Mutating an antibody Fv against a bacterial immunity protein

The target, a bacterial immunity protein: MIDYNEMVKNESMEDVILFLVARRESGLIYPAIDRFFYRHNGPDKYESCNIMILRETHRLLNEEKIMCGGEKGGLYMKGPKWIEPDFMSEGKYEID

The starting Fv, numbered sequentially along its heavy (H:) and light (L:) chains: VH: QVQLQESGPGLVKPSQTLSLTCTVSAYSIDEDDTWNWIRQHPGKGLEWIGYISSSGKTEYNPSLKSRVTISRDTSKNQFSLKLSSVTAADTAVYYCARDDELDFEISWGQGTTLTVSS VL: DIQMTQSPSSLSASVGDRVTITCRASQNINKWLAWYQQKPGKVPKPLIYSASYLESGVPSRFSGSGSGTDFTLTISSLQPEDVATYFCHQQISTEFTFGAGTKLELK

In silico complex, binder last:
């Protein structure tokens, strides 16, 4: 169980996206990443930063930290240079 | 591919408690998801009954809350619905469904018809 | 909670007609709305997610639009196999709410 609100509040957008693509070996569509930030930042904060979600996703793709895959090529997943965020290895937001 | 299958008695008498079980395969109910019950009355729309989360947290439709209990058995990879004091108005097709934080498509069971009749 | 108001409740149209169904949310849900198609005796089938994204295998005559509180499902040229009930569903809350449905029939 994971405290997503606290994660989005405290971690960089890059590290949150790296975490999200690691949740699904089969990959994520971009709207899933987008809605995650909407839900866990709230509408006001999302409106001030939503274009940055797209920019960060494209930057991470260009840096090969994430990659496109899936049958249609529209799924984001771990790239060959994916780096586990520190908060994941520390279990920082896990609620047991 | 997650698969959900409803099971239950098919027929329940008025004033009794209906009990339905959803068996989940190819996926663990301990993952960060909500495990939902939804029903559809004959010729009508969909009515959400409630969910149980992977942490055991429950939320219920306020209109049904006083009669509903949703529970889980992780050792059997199952979650269950109990609806007490049933009447003919509770006759419906009952679906179990998985909702995931990172997926827009709800995973539905096949549905099971439950009839309340004397 | 978020209430979804869907209109019309029923609709008759001819093959080839343009069909428009609307859904209104009681509060701003941004673009997080889905459309479902349900045929008698079947589970609901997803058509559109995030207001305007077609699910895989959905014919291109289906389209979705809108944001905020007002949303539209459009069938550009009705086909006989499109006879069904259509539901909207908000995709932001974990407490599910659905529109009451629009029953679409052939004239």
């Amino acid at each position: 169980m994971i405290d997503y609100n606290e994660m989005v509040k405290n971690e960089s957008m890059e590290d949150v996206i790296l975490f999200l693509v690691a949740r699904r070996e089969s990959g994520l569509i971009y709207p899933a990443i987008d809605r995650f930030f909407y839900r866990h930042n709230g509408p006001d904060k999302y409106e001030s930063c939503n274009i940055m979600i797209l920019r960060e996703t494209h930057r991470l793709l260009n840096e090969e930290k994430i990659m496109c895959g899936g049958e249609k090529g529209g799924l984001y997943m771990k790239g060959p240079k994916w780096i586990e965020p520190d908060f994941m290895s520390e279990g920082k937001y896990e609620i047991d | 591919q997650v698969q959900l299958q409803e099971s239950g008695p098919g027929l329940v008498k008025p004033s009794q408690t209906l009990s339905l079980t959803c068996t989940v395969s190819a996926y663990s109910i301990d993952e960060d998801d909500t495990w939902n019950w939804i029903r559809q009355h004959p010729g009508k729309g969909l009515e959400w009954i409630g969910y149980i989360s992977s942490s055991g947290k429950t939320e219920y439709n306020p209109s049904l809350k006083s009669r509903v209990t949703i529970s889980r058995d992780t050792s059997k990879n199952q979650f269950s619905l109990k609806l007490s004091s049933v009447t003919a108005a509770d006759t419906a097709v009952y679906y179990c469904a998985r909702d995931d934080e990172l997926d827009f498509e709800i995973s539905w069971g096949q549905g099971t018809t439950l009839t309340v009749s004397s | 909670d978020i209430q979804m108001t869907q209109s019309p409740s029923s609709l008759s149209a001819s093959v080839g007609d343009r069909v428009t169904i609307t859904c209104r949310a009681s509060q701003n849900i941004n673009k997080w709305l889905a459309w479902y198609q349900q045929k008698p005796g079947k589970v609901p089938k997803p058509l559109i997610y995030s207001a305007s994204y077609l699910e895989s295998g959905v014919p291109s005559r289906f389209s979705g639009s809108g944001s905020g509180t007002d949303f539209t499902l459009t069938i550009s040229s009705l086909q006989p196999e499109d006879v069904a009930t259509y539901f909207c569903h908000q995709q932001i809350s974990t407490e599910f709410t659905f529109g009451a449905g629009t029953k679409l029939e052939l004239k």

All structures and binding effects here are computed predictions, and none was measured in a lab.

The first mutant changed L:isoleucine 29 to proline and L:tryptophan 32 to phenylalanine, both in CDR-L1, and ranked level with the starting design, which remained the reference. The smaller ring at L:32 stayed against the target's Asp34 and Arg35 and traded Tyr38 for Pro31, so tryptophan's full bulk seemed unnecessary. L:Ile29 had only grazed Tyr38, leaving the proline little to lose.

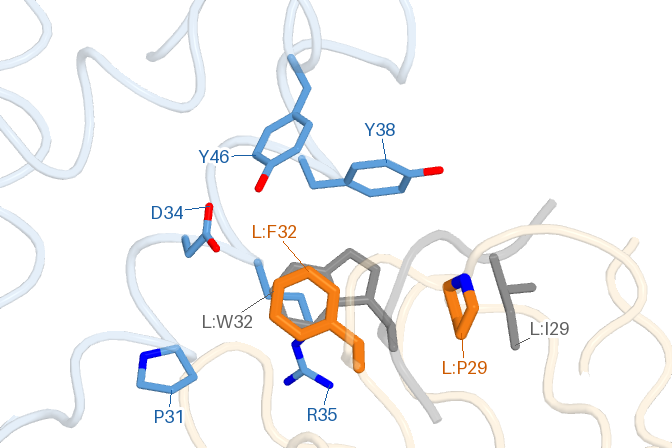
L:tryptophan 32 to phenylalanine and L:isoleucine 29 to proline near Pro31, Asp34, Arg35 and Tyr38, with old side chains gray, new ones orange and target residues blue. The close-ups each come from a single predicted structure, whose polar contacts are dashed; the description keeps to bonds found in a majority of the models.

Changing H:aspartate 100 to phenylalanine in CDR-H3 and L:serine 93 to aspartate in CDR-L3 left the ranking about the same. The phenylalanine gave up a salt bridge with Arg24, but H:Asp103 took it over, which may have covered the loss. Either residue at L:93 only brushed Arg39.

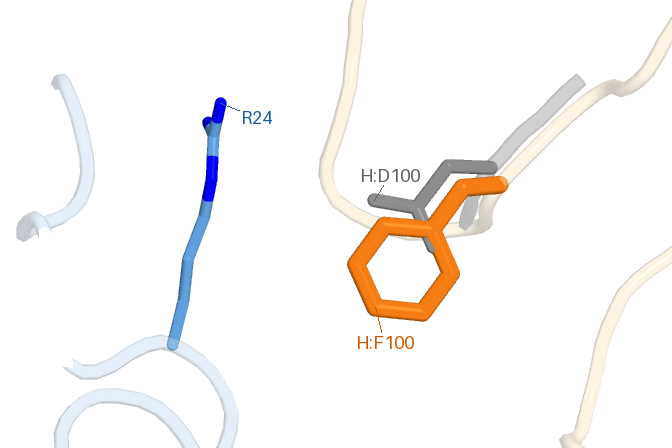
H:aspartate 100 to phenylalanine beside Arg24.

H:aspartate 100 to glutamate with H:leucine 102 to phenylalanine also came out even. The longer acid kept the Arg24 salt bridge and added a backbone hydrogen bond to Arg35. H:Phe102 held on to Leu20 and Arg23, left Leu28, and reached Tyr4, Arg24 and Phe36. The contacts do not explain why this wider coverage brought no gain.

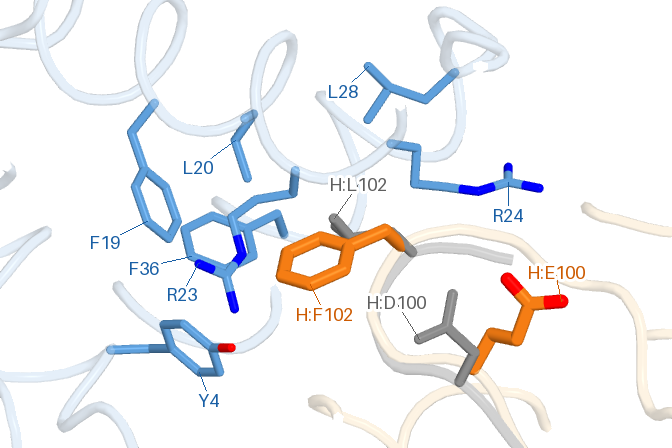
H:leucine 102 to phenylalanine and H:aspartate 100 to glutamate near Tyr4, Leu20, Arg23, Arg24 and Phe36.

The mutant with H:leucine 102 to tyrosine and H:phenylalanine 104 to tyrosine ranked lower. The original residues had filled largely nonpolar sites, H:Leu102 against Leu20, Arg23 and Leu28, and H:Phe104 against Ile29, Pro31, Ala32 and Arg35. Burying hydroxyl groups there could be costly, but the mutant's placement was too uncertain to check that.

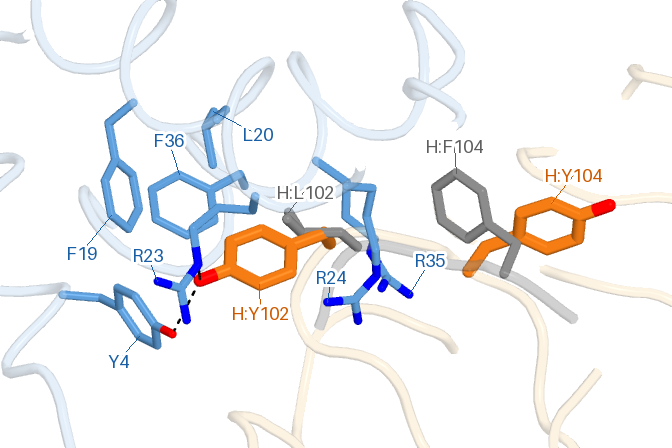
H:leucine 102 and H:phenylalanine 104, each changed to tyrosine, with Leu20, Arg23, Arg35 and Phe36.

With L:tryptophan 32 to tyrosine and L:threonine 94 to phenylalanine, the design ranked higher and became the reference. L:Tyr32 made the same packing contacts as the earlier phenylalanine and also hydrogen bonded to Asp34. L:Phe94 lay against Arg39 and His40, flat groups that suit an aromatic ring, where threonine had made no lasting contact. H:Asp99 also gained a salt bridge with Arg39. Either substitution could have supplied the benefit.

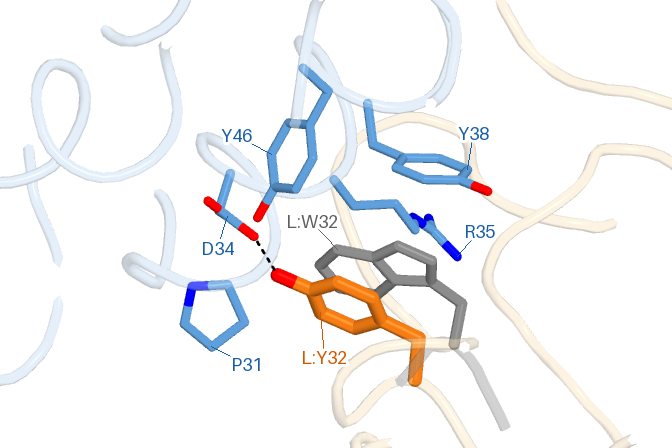
L:tryptophan 32 to tyrosine with Pro31, Asp34, Arg35 and Tyr38.

Next, H:glutamate 101 to leucine and L:glutamine 91 to glutamate made no real difference to the ranking. The leucine lost a hydrogen bond to His40 but kept Phe36 and added Tyr4, perhaps a fair exchange of polar for nonpolar contact. The backbone hydrogen bonds from L:91 to Arg35 and Arg39 survived the added charge.

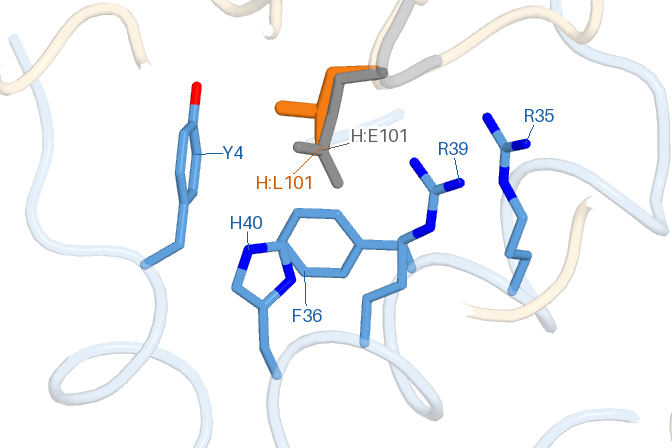
H:glutamate 101 to leucine among Tyr4, Arg35, Phe36, Arg39 and His40.

A mutant carrying H:aspartate 33 to tyrosine in CDR-H1 and L:isoleucine 92 to leucine ranked alongside the reference. H:33 went from no stable contact to a glancing one with Arg24, while neighboring H:Asp32 picked up a salt bridge to that arginine. L:Leu92 reproduced isoleucine's packing on Tyr38 and its backbone hydrogen bond to Arg39.

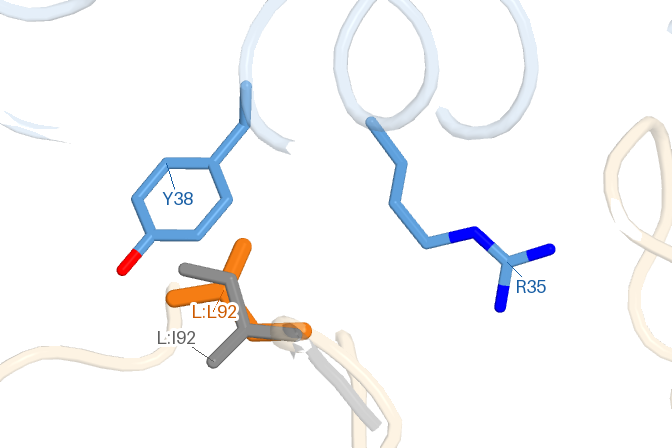
L:isoleucine 92 to leucine beside Arg35 and Tyr38.

H:aspartate 100 to serine plus L:phenylalanine 94 to tyrosine ranked neither higher nor lower. The serine kept the backbone bond to Arg35 without the Arg24 salt bridge, suggesting that this charge pair was dispensable. L:Tyr94 stayed on Arg39 and hydrogen bonded to His40 instead of packing against it. H:Asp99 and L:Ser93 lost their links to Arg39, which may have offset any gain.

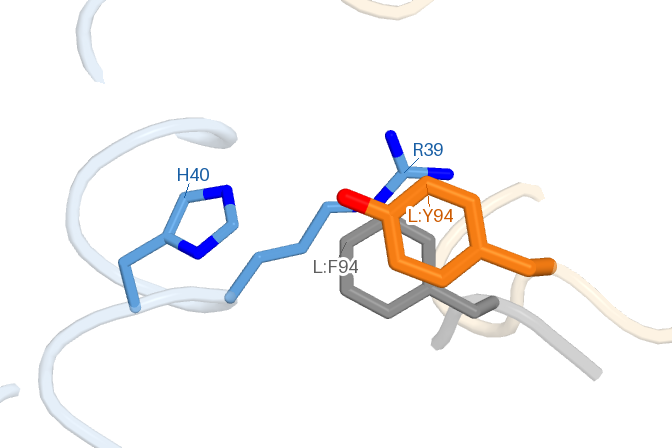
L:phenylalanine 94 to tyrosine next to Arg39 and His40.

The ranking fell with H:aspartate 32 to glutamate and H:aspartate 103 to leucine. H:Asp32 had made a hydrogen bond to Tyr4 and a salt bridge with Arg23. Glutamate kept only the packing on Tyr4, as though its extra carbon misplaced the charge. H:Leu103 leaned on Arg24 and lost the backbone bond to Arg35, and H:Phe104 slipped off Ile29, so both changes were suspects.

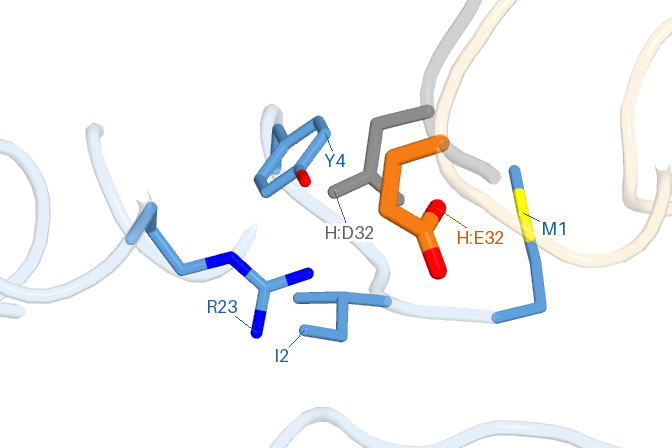
H:aspartate 32 to glutamate near Met1, Tyr4 and Arg23.

Substituting H:glutamate 101 to tyrosine and L:isoleucine 92 to glutamate gave a lower rank. H:Tyr101 packed against Tyr4, Phe36 and His40 and kept the His40 hydrogen bond, but H:100 and H:101 lost their backbone bonds to Arg35 and H:Asp99 lost its salt bridge. The large ring may have displaced the loop. L:Glu92 kept isoleucine's contacts, though a charged group is probably a poorer partner for the ring of Tyr38.

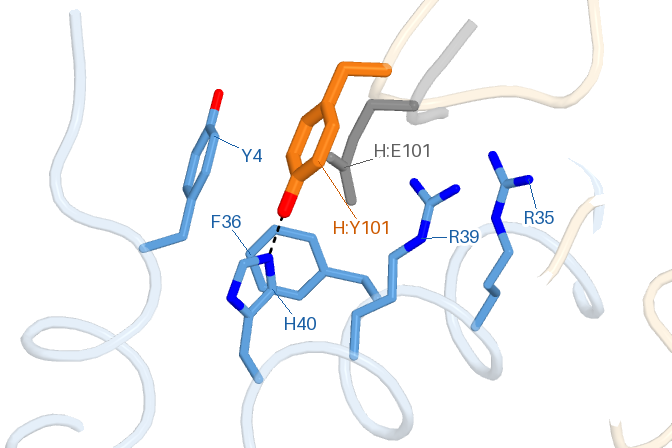
H:glutamate 101 to tyrosine with Tyr4, Arg35, Phe36, Arg39 and His40.

H:phenylalanine 104 to tyrosine, paired this time with L:tyrosine 53 to methionine in CDR-L2, ranked below the reference. The new hydroxyl bonded to the backbone of Pro31, but the ring no longer touched Ile29 or Ala32. The methionine lost the contact L:Tyr53 had made with Pro31. Both mutants containing H:Tyr104 had now ranked lower, suggesting that this patch preferred a plain ring, although that substitution was never made alone.

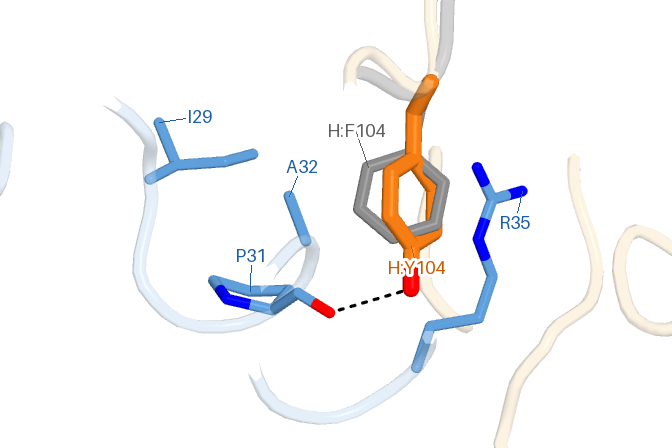
H:phenylalanine 104 to tyrosine against Ile29, Pro31, Ala32 and Arg35.

The combination of H:glutamate 101 to aspartate and H:leucine 102 to methionine ranked far higher and took over as the reference. The shorter acid kept glutamate's contacts with Arg35, Phe36 and His40 and added a salt bridge with Arg39. Leucine had by now been touching Arg23, Arg24 and Phe36, and methionine extended this to Tyr4 and Leu20. Phenylalanine had reached the same residues without a gain, so methionine's flexibility may have mattered, or the accompanying aspartate.

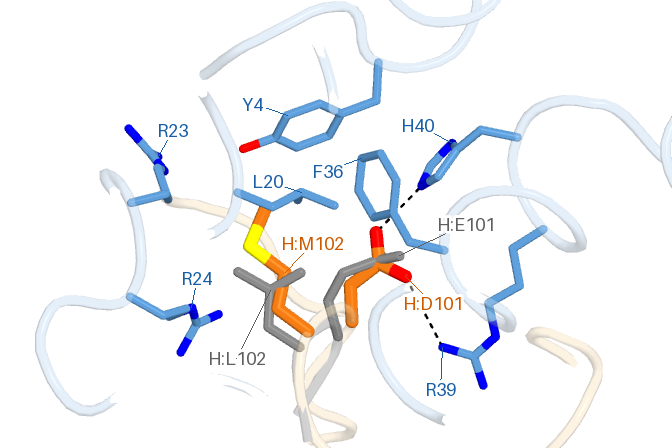
H:leucine 102 to methionine and H:glutamate 101 to aspartate with Tyr4, Leu20, Arg23, Phe36, Arg39 and His40.

H:aspartate 103 to serine together with L:isoleucine 92 to leucine ranked higher, and both were carried into the new reference. The contacts offer no explanation, since both positions kept the same partners and L:Asn30 even lost a hydrogen bond to Tyr46. L:Leu92 had appeared earlier in a neutral mutant, which hints at the serine. Removing an unpaired charge from an already acidic loop could have helped.

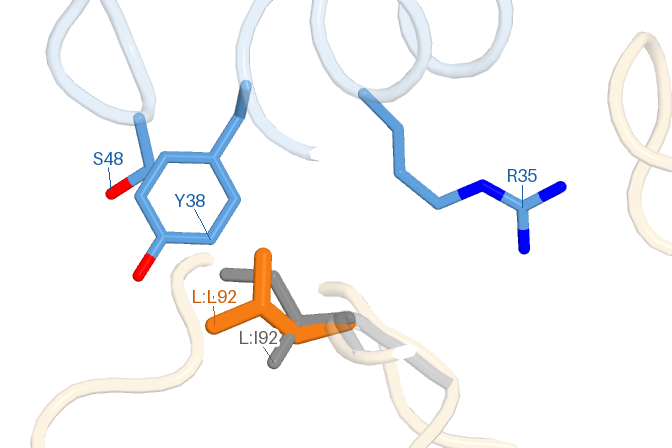
L:isoleucine 92 to leucine near Arg35, Tyr38 and Ser48.

Changing H:aspartate 30 to serine and H:aspartate 99 to threonine sent the ranking far lower, with no reliable binding arrangement predicted. H:Asp30 had merely skimmed Met1, whereas H:Asp99 had a salt bridge with Arg39, making it the likelier source of the loss. Other mutants had lost that bridge with milder results, so the aspartate may also have supported the shape of the loop.

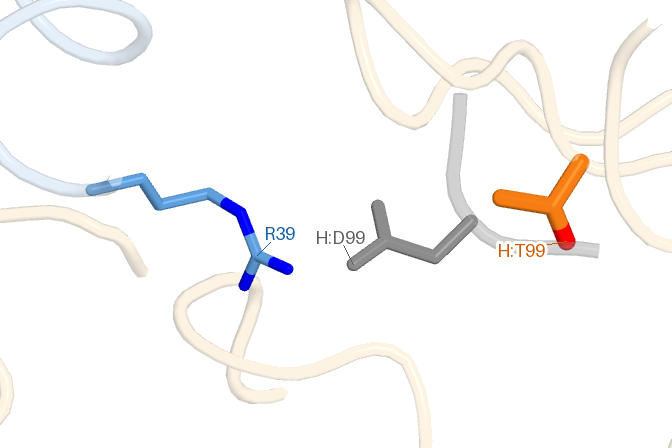
H:aspartate 99 to threonine beside Arg39.

The mutant with H:serine 55 to asparagine in CDR-H2 and H:aspartate 101 to leucine ranked far lower. The asparagine made firmer contact with Met1. The leucine packed on Tyr4 and Phe36 but gave up both the Arg39 salt bridge and the His40 hydrogen bond, and H:Met102 came off Phe36. Leucine had seemed an adequate replacement for glutamate here, but aspartate, which engaged both polar partners, apparently had more to lose.

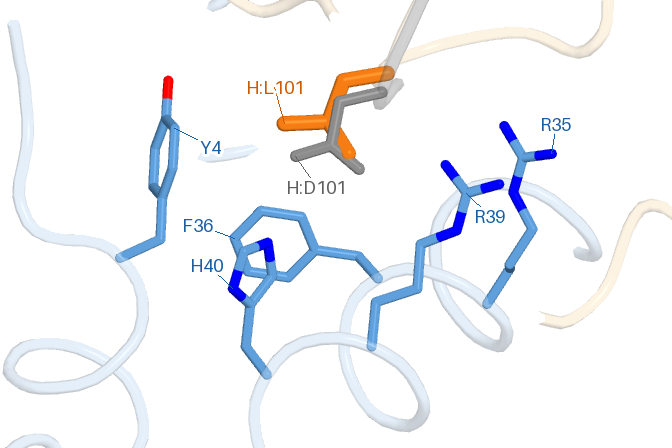
H:aspartate 101 to leucine among Tyr4, Arg35, Phe36, Arg39 and His40.

A steep drop in rank followed H:methionine 102 to leucine with L:glutamine 91 to glutamate. The shorter, branched leucine no longer reached Tyr4 or Leu20, and H:Asp101 lost its packing on Phe36. L:Glu91 kept its backbone bonds and had been tolerated in an earlier mutant, so the loss of methionine was the more probable cause.

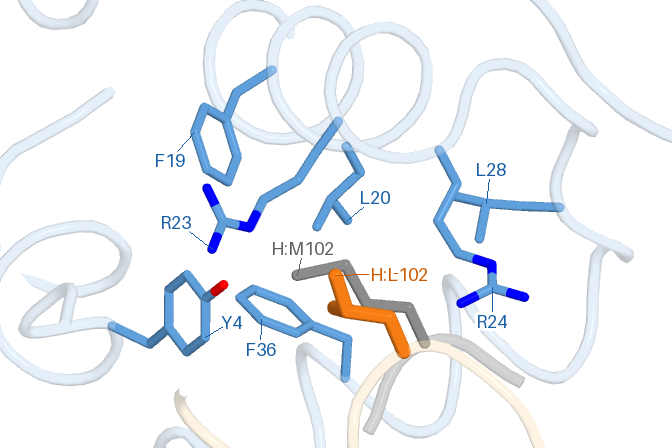
H:methionine 102 to leucine with Tyr4, Leu20, Arg23, Arg24 and Phe36.

H:aspartate 101 to leucine combined with H:methionine 102 to leucine ranked far below the reference. H:Leu101 sat against Tyr4 and Phe36 with a backbone bond to Arg35, but had no link to Arg39 or His40. H:Leu102 touched only Arg23 and Arg24. With nothing else changed, this showed how much the ranking depended on the pair, without dividing the credit between them.

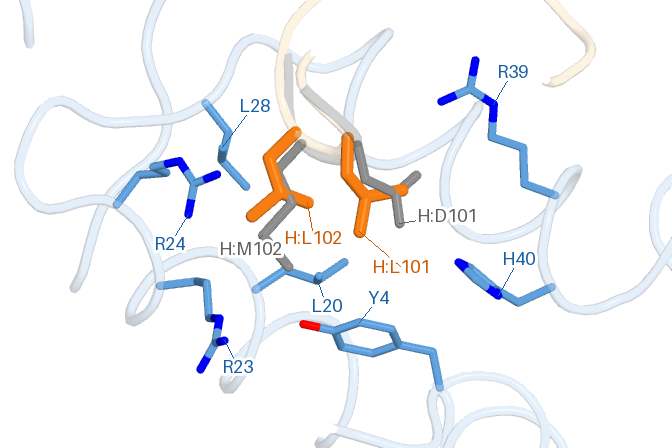
H:methionine 102 and H:aspartate 101, each changed to leucine, with Tyr4, Leu20, Arg23, Arg39 and His40.

The best design overall kept H:Asp101, H:Met102, H:Ser103, L:Tyr32, L:Leu92 and L:Phe94. It ranked far higher than the start and had a confidently predicted interface.

Its sequence: VH: QVQLQESGPGLVKPSQTLSLTCTVSAYSIDEDDTWNWIRQHPGKGLEWIGYISSSGKTEYNPSLKSRVTISRDTSKNQFSLKLSSVTAADTAVYYCARDDDMSFEISWGQGTTLTVSS VL: DIQMTQSPSSLSASVGDRVTITCRASQNINKYLAWYQQKPGKVPKPLIYSASYLESGVPSRFSGSGSGTDFTLTISSLQPEDVATYFCHQQLSFEFTFGAGTKLELK

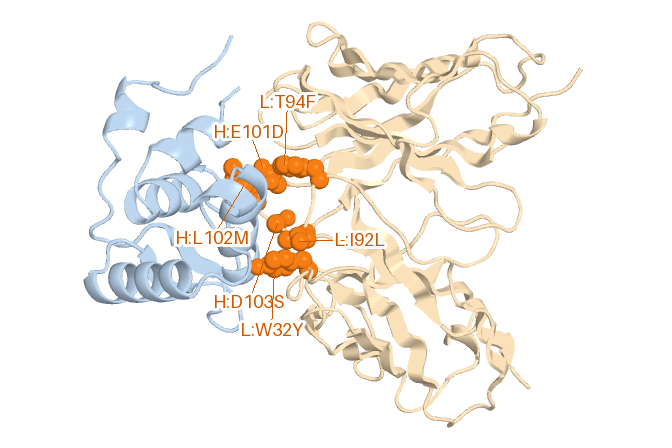
The whole final complex, with the target pale blue, the binder pale orange and side chains that differ from the start as orange spheres.

On this arginine-rich, largely helical surface, the predictions favored precisely placed acids beside well-fitted nonpolar groups, mostly from CDR-H3. The clearest preference was for aspartate at H:101, engaging Arg39 and His40, next to a long, flexible methionine at H:102, spanning Tyr4, Leu20, Arg23, Arg24 and Phe36. The best design also kept H:Asp99 for Arg39, H:Asp32 for Tyr4 and Arg23, and H:Phe104 for the patch from Ile29 to Ala32. H:103 did well as a small, neutral residue, while H:100 was permissive.

On the light chain, the predictions favored tyrosine at L:32 to bond with Asp34, an aromatic ring at L:94 over Arg39 and His40, an aliphatic residue at L:92 against Tyr38, and the original L:Tyr53 near Ile29 and Pro31. With the caveat that every substitution came in a pair, they argued against leucine in place of H:Asp101 or H:Met102, tyrosine at H:101, H:102 or H:104, lengthening H:Asp32, removing H:Asp99, leucine at H:103 and an acid at L:92.